The starting design is a 71-residue minibinder that lays two helices against a DNA-binding response regulator of the NarL/FixJ family, from Alphaproteobacteria.

Target sequence: MSEAKTVVIVEDEFLIANYLDGLCKQMSVEVLGLAAKADEALSLISETKPQYILMDVRLQGRRDGVDVSNAVHAERPETRIVFITGSNEPPTLDRINTDDPFRVLIKPINPSELREAFGLD

Starting design: SAYYRRMIRIYQRIAAIGKEMMKALLDAGEDSPEALRRKYEAYMTIMNGIRGAHRNERMLRRAEAAARRNN

Folding the sequences together gives this model.
């Protein structure tokens, strides 16, 4: 059996985070944890060192998902960050793309988009 | 404007309905193909409400700014 892919989910809406958690598990992707705020996310990512991060752009508090991504890549540039955003407007996309993300998905994401982001069939 | 305020409330209610649908489905703990479809529909309902509320909040700010310029 191949080794399972690992993910941390960063999403400030509890019910959406739990939906994504279940969806990842259905794909046999190991969810190492959930975080709703930037400082929680950074601590969790540093501790668990996931291969992938599902990163909502909007988070509770002063810092957003792009701020978290920058901090993660400063320490672990190989981590694959999949941004999940509610907006496809140019200013939002421009800010996301300056961070060189692995993938950008527009909410609501369908299961096949997520499967493809993980490199699964 | 009263119109945009009403639309914001409507979309917030749609988001709340979607969250109630999602909570019930997650609490049930089922992962059948039908349950997965319903969870995706609930997710879409939540996002429709959130996006609709945000869109109308932007339009309200524009309408209020325009009204101040015309007073």
């Amino acid at each position: 059996m191949s080794e399972a892919k690992t993910v941390v989910i960063v999403e400030d809406e509890f019910l959406i985070a739990n939906y994504l958690d279940g969806l990842c598990k259905q794909m046999s992707v190991e969810v190492l944890g959930l975080a709703a705020k930037a400082d929680e996310a950074l601590s969790l990512i540093s501790e668990t060192k996931p291969q992938y991060i599902l990163m909502d752009v909007r988070l509770q508090g002063r810092r957003d998902g792009v701020d978290v991504s920058n901090a993660v890549h400063a320490e672990r540039p190989e981590t694959r960050i999949v941004f999940i955003t509610g907006s496809n407007e140019p200013p939002t996309l421009d800010r996301i793309n300056t961070d060189d993300p692995f993938r950008v998905l527009i909410k609501p994401i369908n299961p096949s988009e997520l499967r493809e982001a993980f490199g699964l069939d | 404007s009263a119109y945009y305020r009403r639309m914001i409330r409507i979309y917030q209610r749609i988001a709340a309905i979607g969250k109630e649908m999602m909570k019930a489905l997650l609490d049930a703990g089922e992962d059948s193909p039908e349950a997965l479809r319903r969870k995706y529909e609930a997710y879409m309902t939540i996002m429709n409400g959130i996006r609709g509320a945000h869109r109308n909040e932007r339009m309200l700010r524009r309408a209020e700014a325009a009204a101040r310029r015309n007073n």

The binder's first helix lies along target L15, N18 and Y19, and its K19 forms a salt bridge with target E13. The second helix spans target I16, Y19 and Q26 and the target loop from K107 to P111. All structures and outcomes here come from computed predictions, not from measurements of binding. Each trial alters the template, meaning the best design so far.

Trial 1 makes the substitution Y43N in the second helix. The tyrosine rests against target I16, Y19, P108 and I109 and hydrogen-bonds to the I109 backbone. Predicted affinity falls steeply, and the variant cannot be placed reliably. Asparagine is probably too short to bridge the target's helix and loop as the ring does.

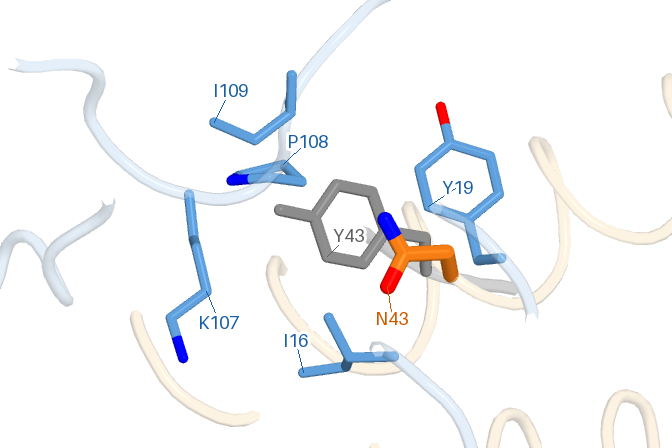
Y43N beside target I16, Y19, P108 and I109, with the old side chain gray, the new one orange and target residues blue. Here and below, any dashes link polar atoms that lie close in one sampled model; some don't hold up in repeat predictions, and the text doesn't count them.

Trial 2, L26N, replaces a first-helix leucine that touches target L15 and N18. The variant is a far poorer predicted binder, with no dependable binding arrangement. A small polar amide is likely a poor cover for the nonpolar target L15.

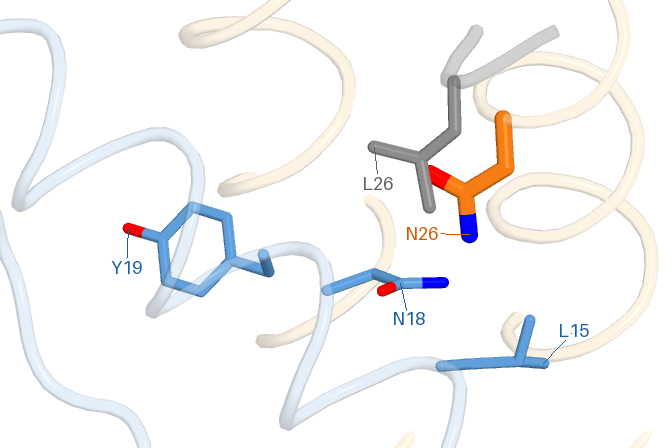
L26N with target L15, N18 and Y19.

In trial 3, M22L changes a first-helix methionine lying against target Y19. Predicted binding is essentially unchanged, and the template stays. Leucine touches both target L15 and Y19, which suggests that either nonpolar side chain serves here.

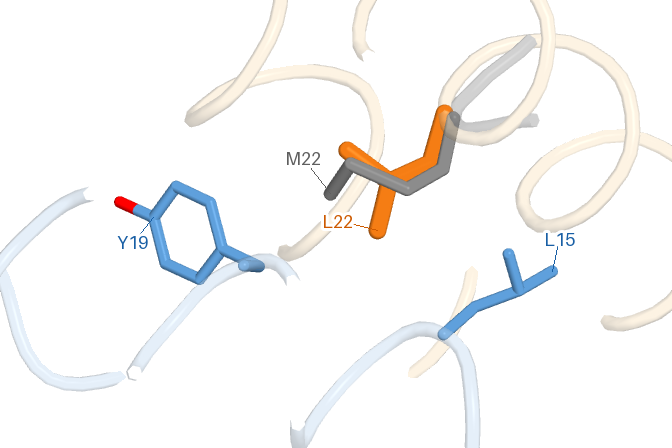
M22L beside target L15 and Y19.

Trial 4 returns to the leucine over target L15 and N18 with L26Y. Predicted affinity holds about level, so leucine is retained. Tyrosine keeps both contacts and reaches target F14. Binder M22 and L36 also gain packing, while binder K19 leaves target L15. Beside the asparagine result, this suggests that the position needs some nonpolar bulk but gains little from more.

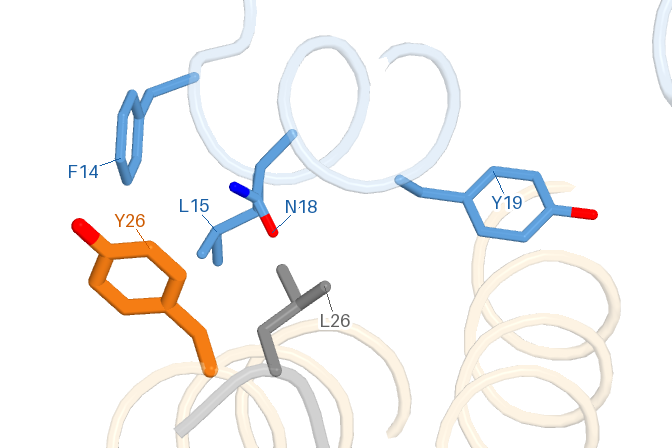
L26Y with target F14, L15, N18 and Y19.

Trial 5 combines K39V, Y40V and M47L in the second helix. The lysine touches target Y19, the tyrosine target N110 and P111, and the methionine target K107 and P108. The variant underperforms severely in silico and finds no convincing placement. Valine has little reach and suits helices poorly, which may matter, but no single substitution can be blamed.

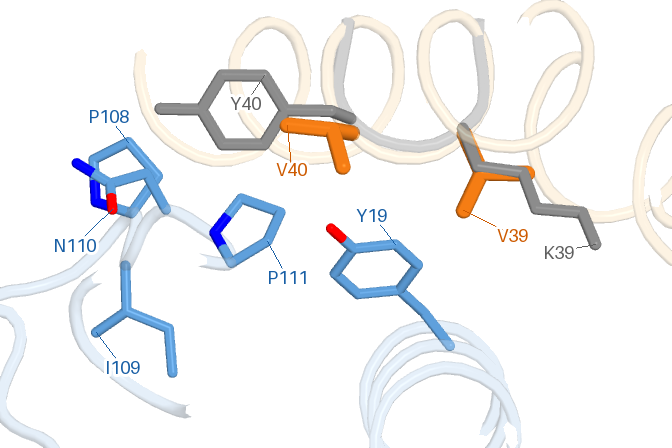
Y40V and K39V, laid onto the template's pose, near target Y19, N110 and P111.

Trial 6 introduces D31P in the loop between the helices, with L36Y and I46A in the second helix. Binder D31 hydrogen-bonds to target Q26, which binder L36 also touches, and binder I46 grazes target I16. Predicted binding is much weaker, and the pose is uncertain. A constrained loop, a crowding ring or lost nonpolar surface could each contribute.

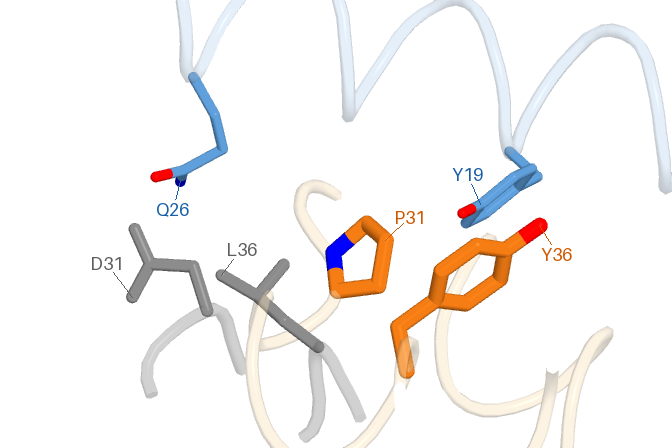
L36Y and D31P, laid onto the template's pose, near target Y19 and Q26.

Trial 7, R51E, reverses the charge of a second-helix arginine that hydrogen-bonds to the backbone of target K107. Predicted affinity rises, and the variant becomes the template. The glutamate sits against target G86, binder I46 and M47 now meet target I16, and binder K19 adds packing against target E13. An acid plausibly suits the neighborhood of target K107 better than another positive charge.

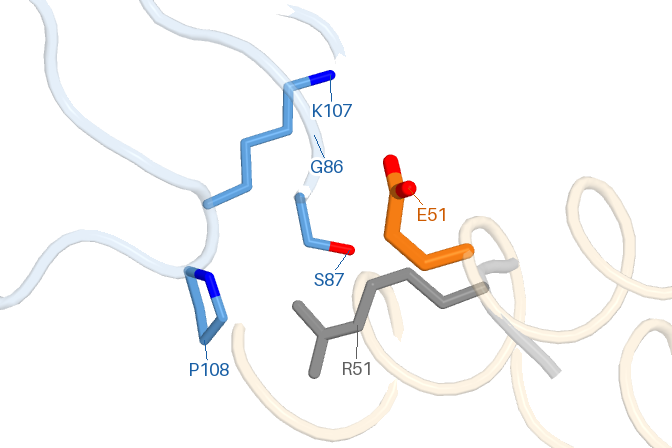
R51E with target G86, S87, K107 and P108.

Trial 8 joins D31N, L36M and M44V. In the template, the loop aspartate only brushes target Q26, the leucine rests on it, and the second-helix methionine lies against target P108. This combination outperforms the template in silico, and all three substitutions are carried forward. Binder N31 has no stable contact, M36 and V44 keep their predecessors' partners, and binder L26 regains target L15. These small shifts neither explain the gain clearly nor single out a cause.

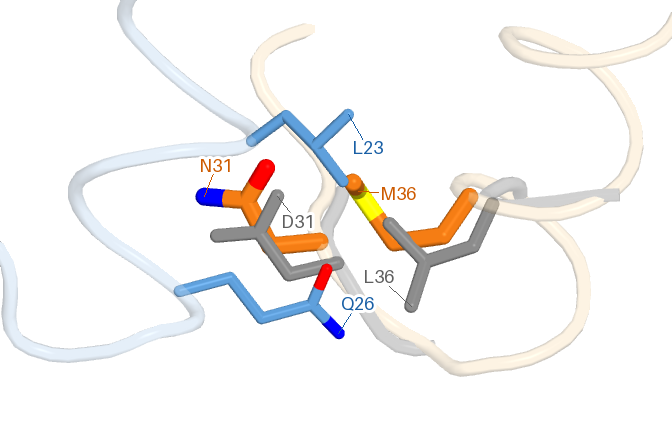
L36M and D31N near target L23 and Q26.

In trial 9, K39D replaces the lysine that lies along target Y19. Predicted binding is weaker, so lysine stays. Aspartate still touches the ring, but binder K23 and L26 lose target L15. The lysine's long hydrocarbon stem may suit an aromatic face better than a short, charged side chain does.

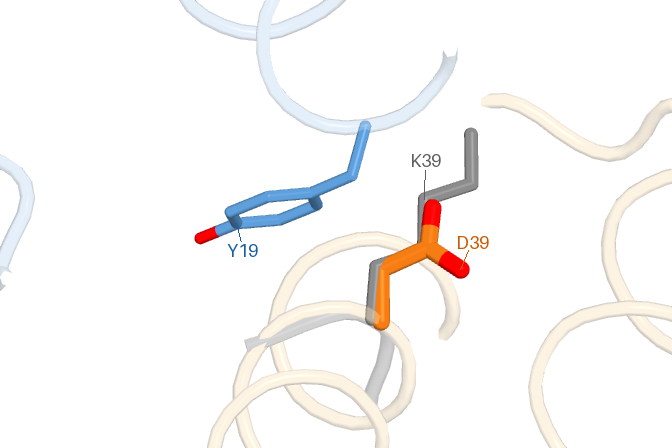
K39D beside target Y19.

Trial 10 makes M22L, Y40H and M59E. Binder M22 touches target Y19, binder Y40 covers target N110 and P111, and binder M59, farther along the second helix, has no lasting contact. The variant performs about as well as the template in silico and is not adopted. The leucine adds target L15 as binder L26 loses it, and the glutamate stays free. The histidine keeps target N110 and trades P111 for a hydrogen bond to target Y19, so gains and losses may cancel.

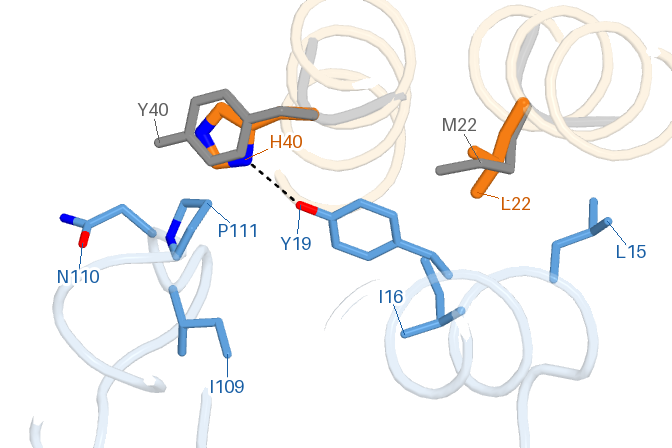
Y40H and M22L with target L15, Y19, N110 and P111.

Trial 11, M47S, shortens a methionine that touches target I16, K107 and P108. The result is a better predicted binder and the new template. Serine retains only target P108. Binder K23 and L26 slip from target L15, and binder H54 loses a hydrogen bond to target R58. The contacts do not explain the improvement, though a smaller residue may fit more easily against the target loop.

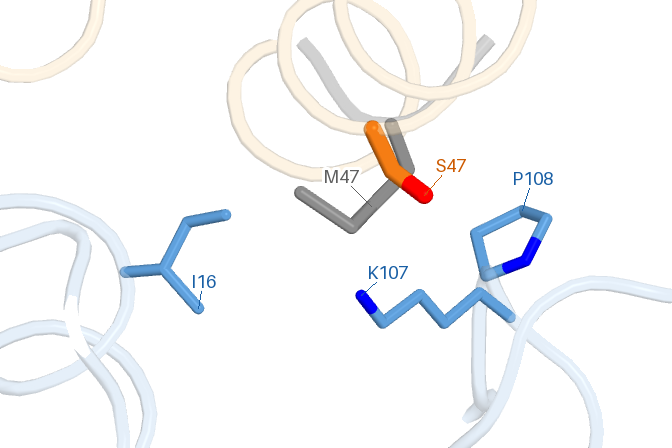
M47S with target I16, K107 and P108.

Trial 12 applies M36Q to the methionine resting on target Q26. Predicted affinity scarcely moves, and the template stands. Glutamine keeps the same contact, so this site appears to accept a polar side chain of similar length.

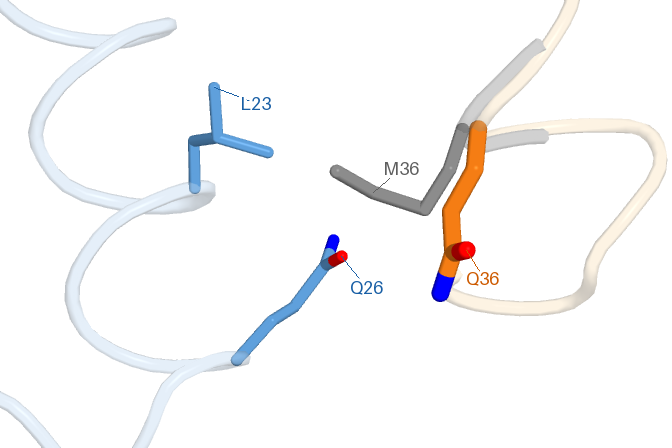
M36Q near target L23 and Q26.

In trial 13, S47V replaces the serine against target P108. The variant is a comparable predicted binder, and serine remains. Valine touches target K107 as well as P108. Compactness therefore seems to matter more here than the hydroxyl group.

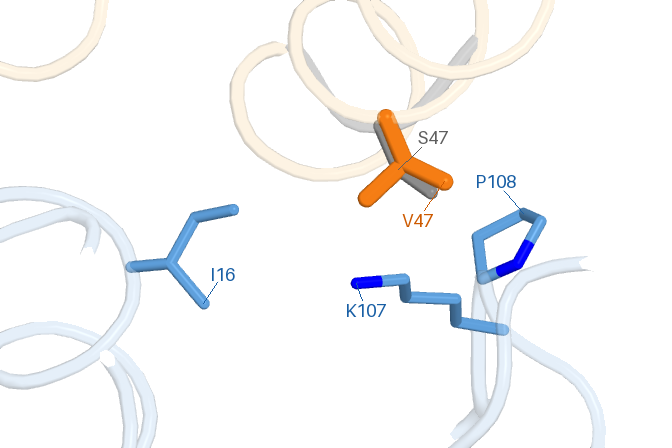
S47V with target I16, K107 and P108.

Trial 14 combines L26H, Y43F and V44I. The leucine now only skims target L15 and N18, the tyrosine bridges the target's helix and loop, and the valine touches target P108. Predicted affinity falls sharply. Histidine hydrogen-bonds to target N18, and isoleucine keeps target P108. Phenylalanine preserves the ring's packing but cannot bond to the backbone of target I109, and binder E51 loses a salt bridge that it makes with target K107 in the template. The missing hydroxyl is a plausible cause, although the trial does not isolate it.

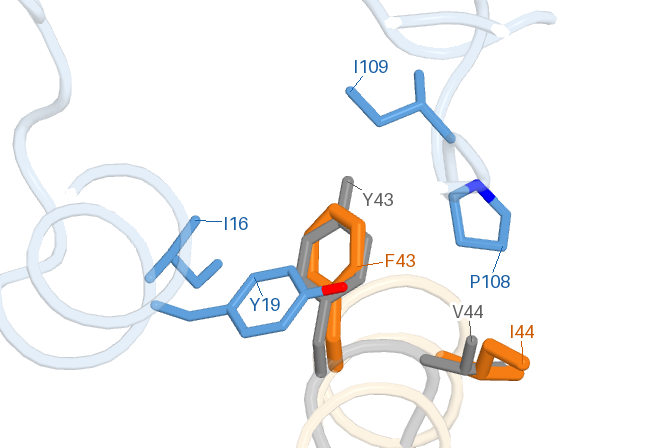
Y43F and V44I with target I16, Y19, P108 and I109.

Trial 15 brings together M22L, S47V and M59E. Here binder M22 touches target L15 and Y19, binder S47 meets target P108, and binder M59 has no regular partner. Predicted binding is about the same, leaving the template in place. The leucine keeps both contacts, the valine adds target K107, the glutamate remains unengaged, and binder K23 returns to target L15. These substitutions seem as tolerable together as in their earlier settings.

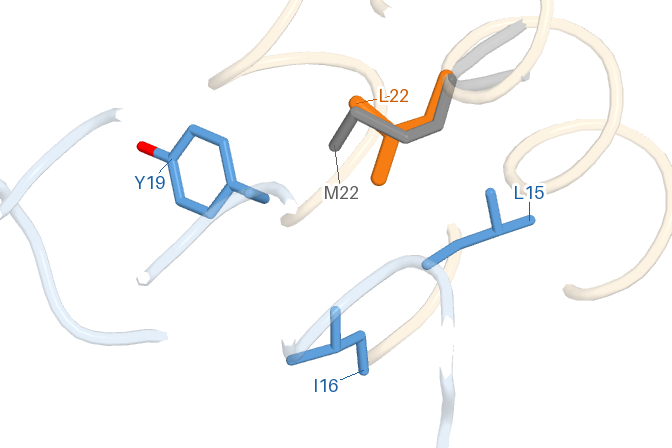
M22L with target L15, I16 and Y19.

Trial 16 makes L26K, Y43R and N48L. The leucine lightly touches target L15 and N18, the tyrosine sits among target I16, Y19, P108 and I109, and the second-helix asparagine grazes target P108. The variant underperforms by a wide margin in silico, with no trustworthy pose. Placing positive charges against largely nonpolar surface is probably costly, but the three effects cannot be separated.

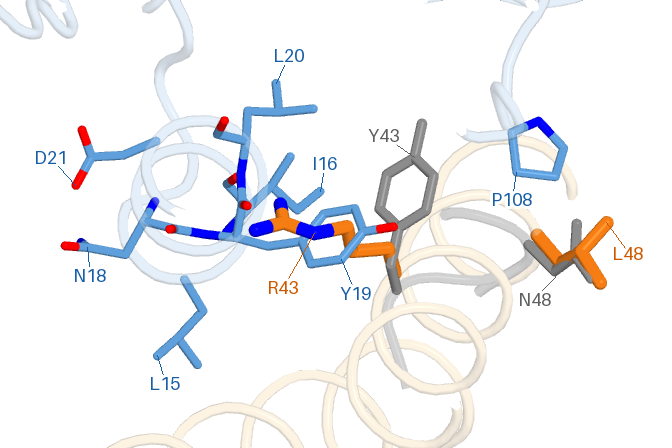
Y43R and N48L, laid onto the template's pose, near target I16, Y19 and P108.

The best design overall is the template from trial 11. It carries D31N, L36M, M44V, M47S and R51E, has a confidently modelled interface, and is a far better predicted binder than the starting design.

Final design: SAYYRRMIRIYQRIAAIGKEMMKALLDAGENSPEAMRRKYEAYVTISNGIEGAHRNERMLRRAEAAARRNN

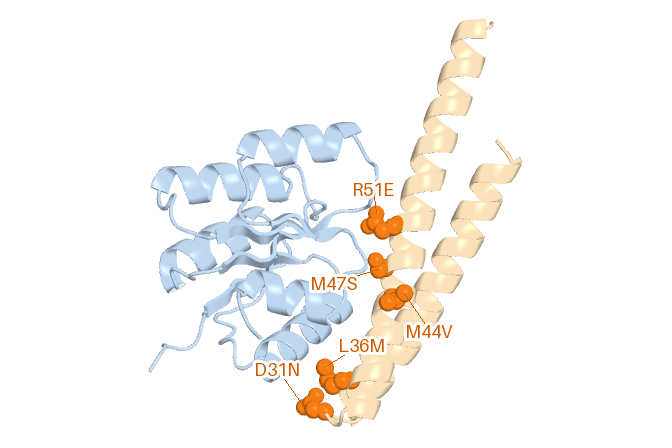
The final complex, with the target pale blue, the binder pale orange and side chains that differ from the start as orange spheres.

Against this target, the predictions favor a tyrosine at binder position 43, with its ring among target I16, Y19, P108 and I109 and its hydroxyl bonded to the I109 backbone. They favor nonpolar bulk toward target L15 and Y19: methionine or leucine at binder position 22, and leucine or tyrosine at 26. Lysine is preferred to aspartate at binder position 39, and a compact serine or valine to methionine at 47. Binder Y40 and V44 cover the target loop, while binder position 36 accepts methionine or glutamine.

Complementary charges flank this core in the final model. Binder K19 pairs with target E13, and binder E51 with target R58 and K107, despite the like charge of nearby target E89. The predictions disfavor asparagine at binder position 26 or 43 and arginine at 51. More tentatively, since the evidence comes from combined substitutions, they also argue against phenylalanine or arginine at 43, valines at 39 and 40, and the grouping of D31P, L36Y and I46A.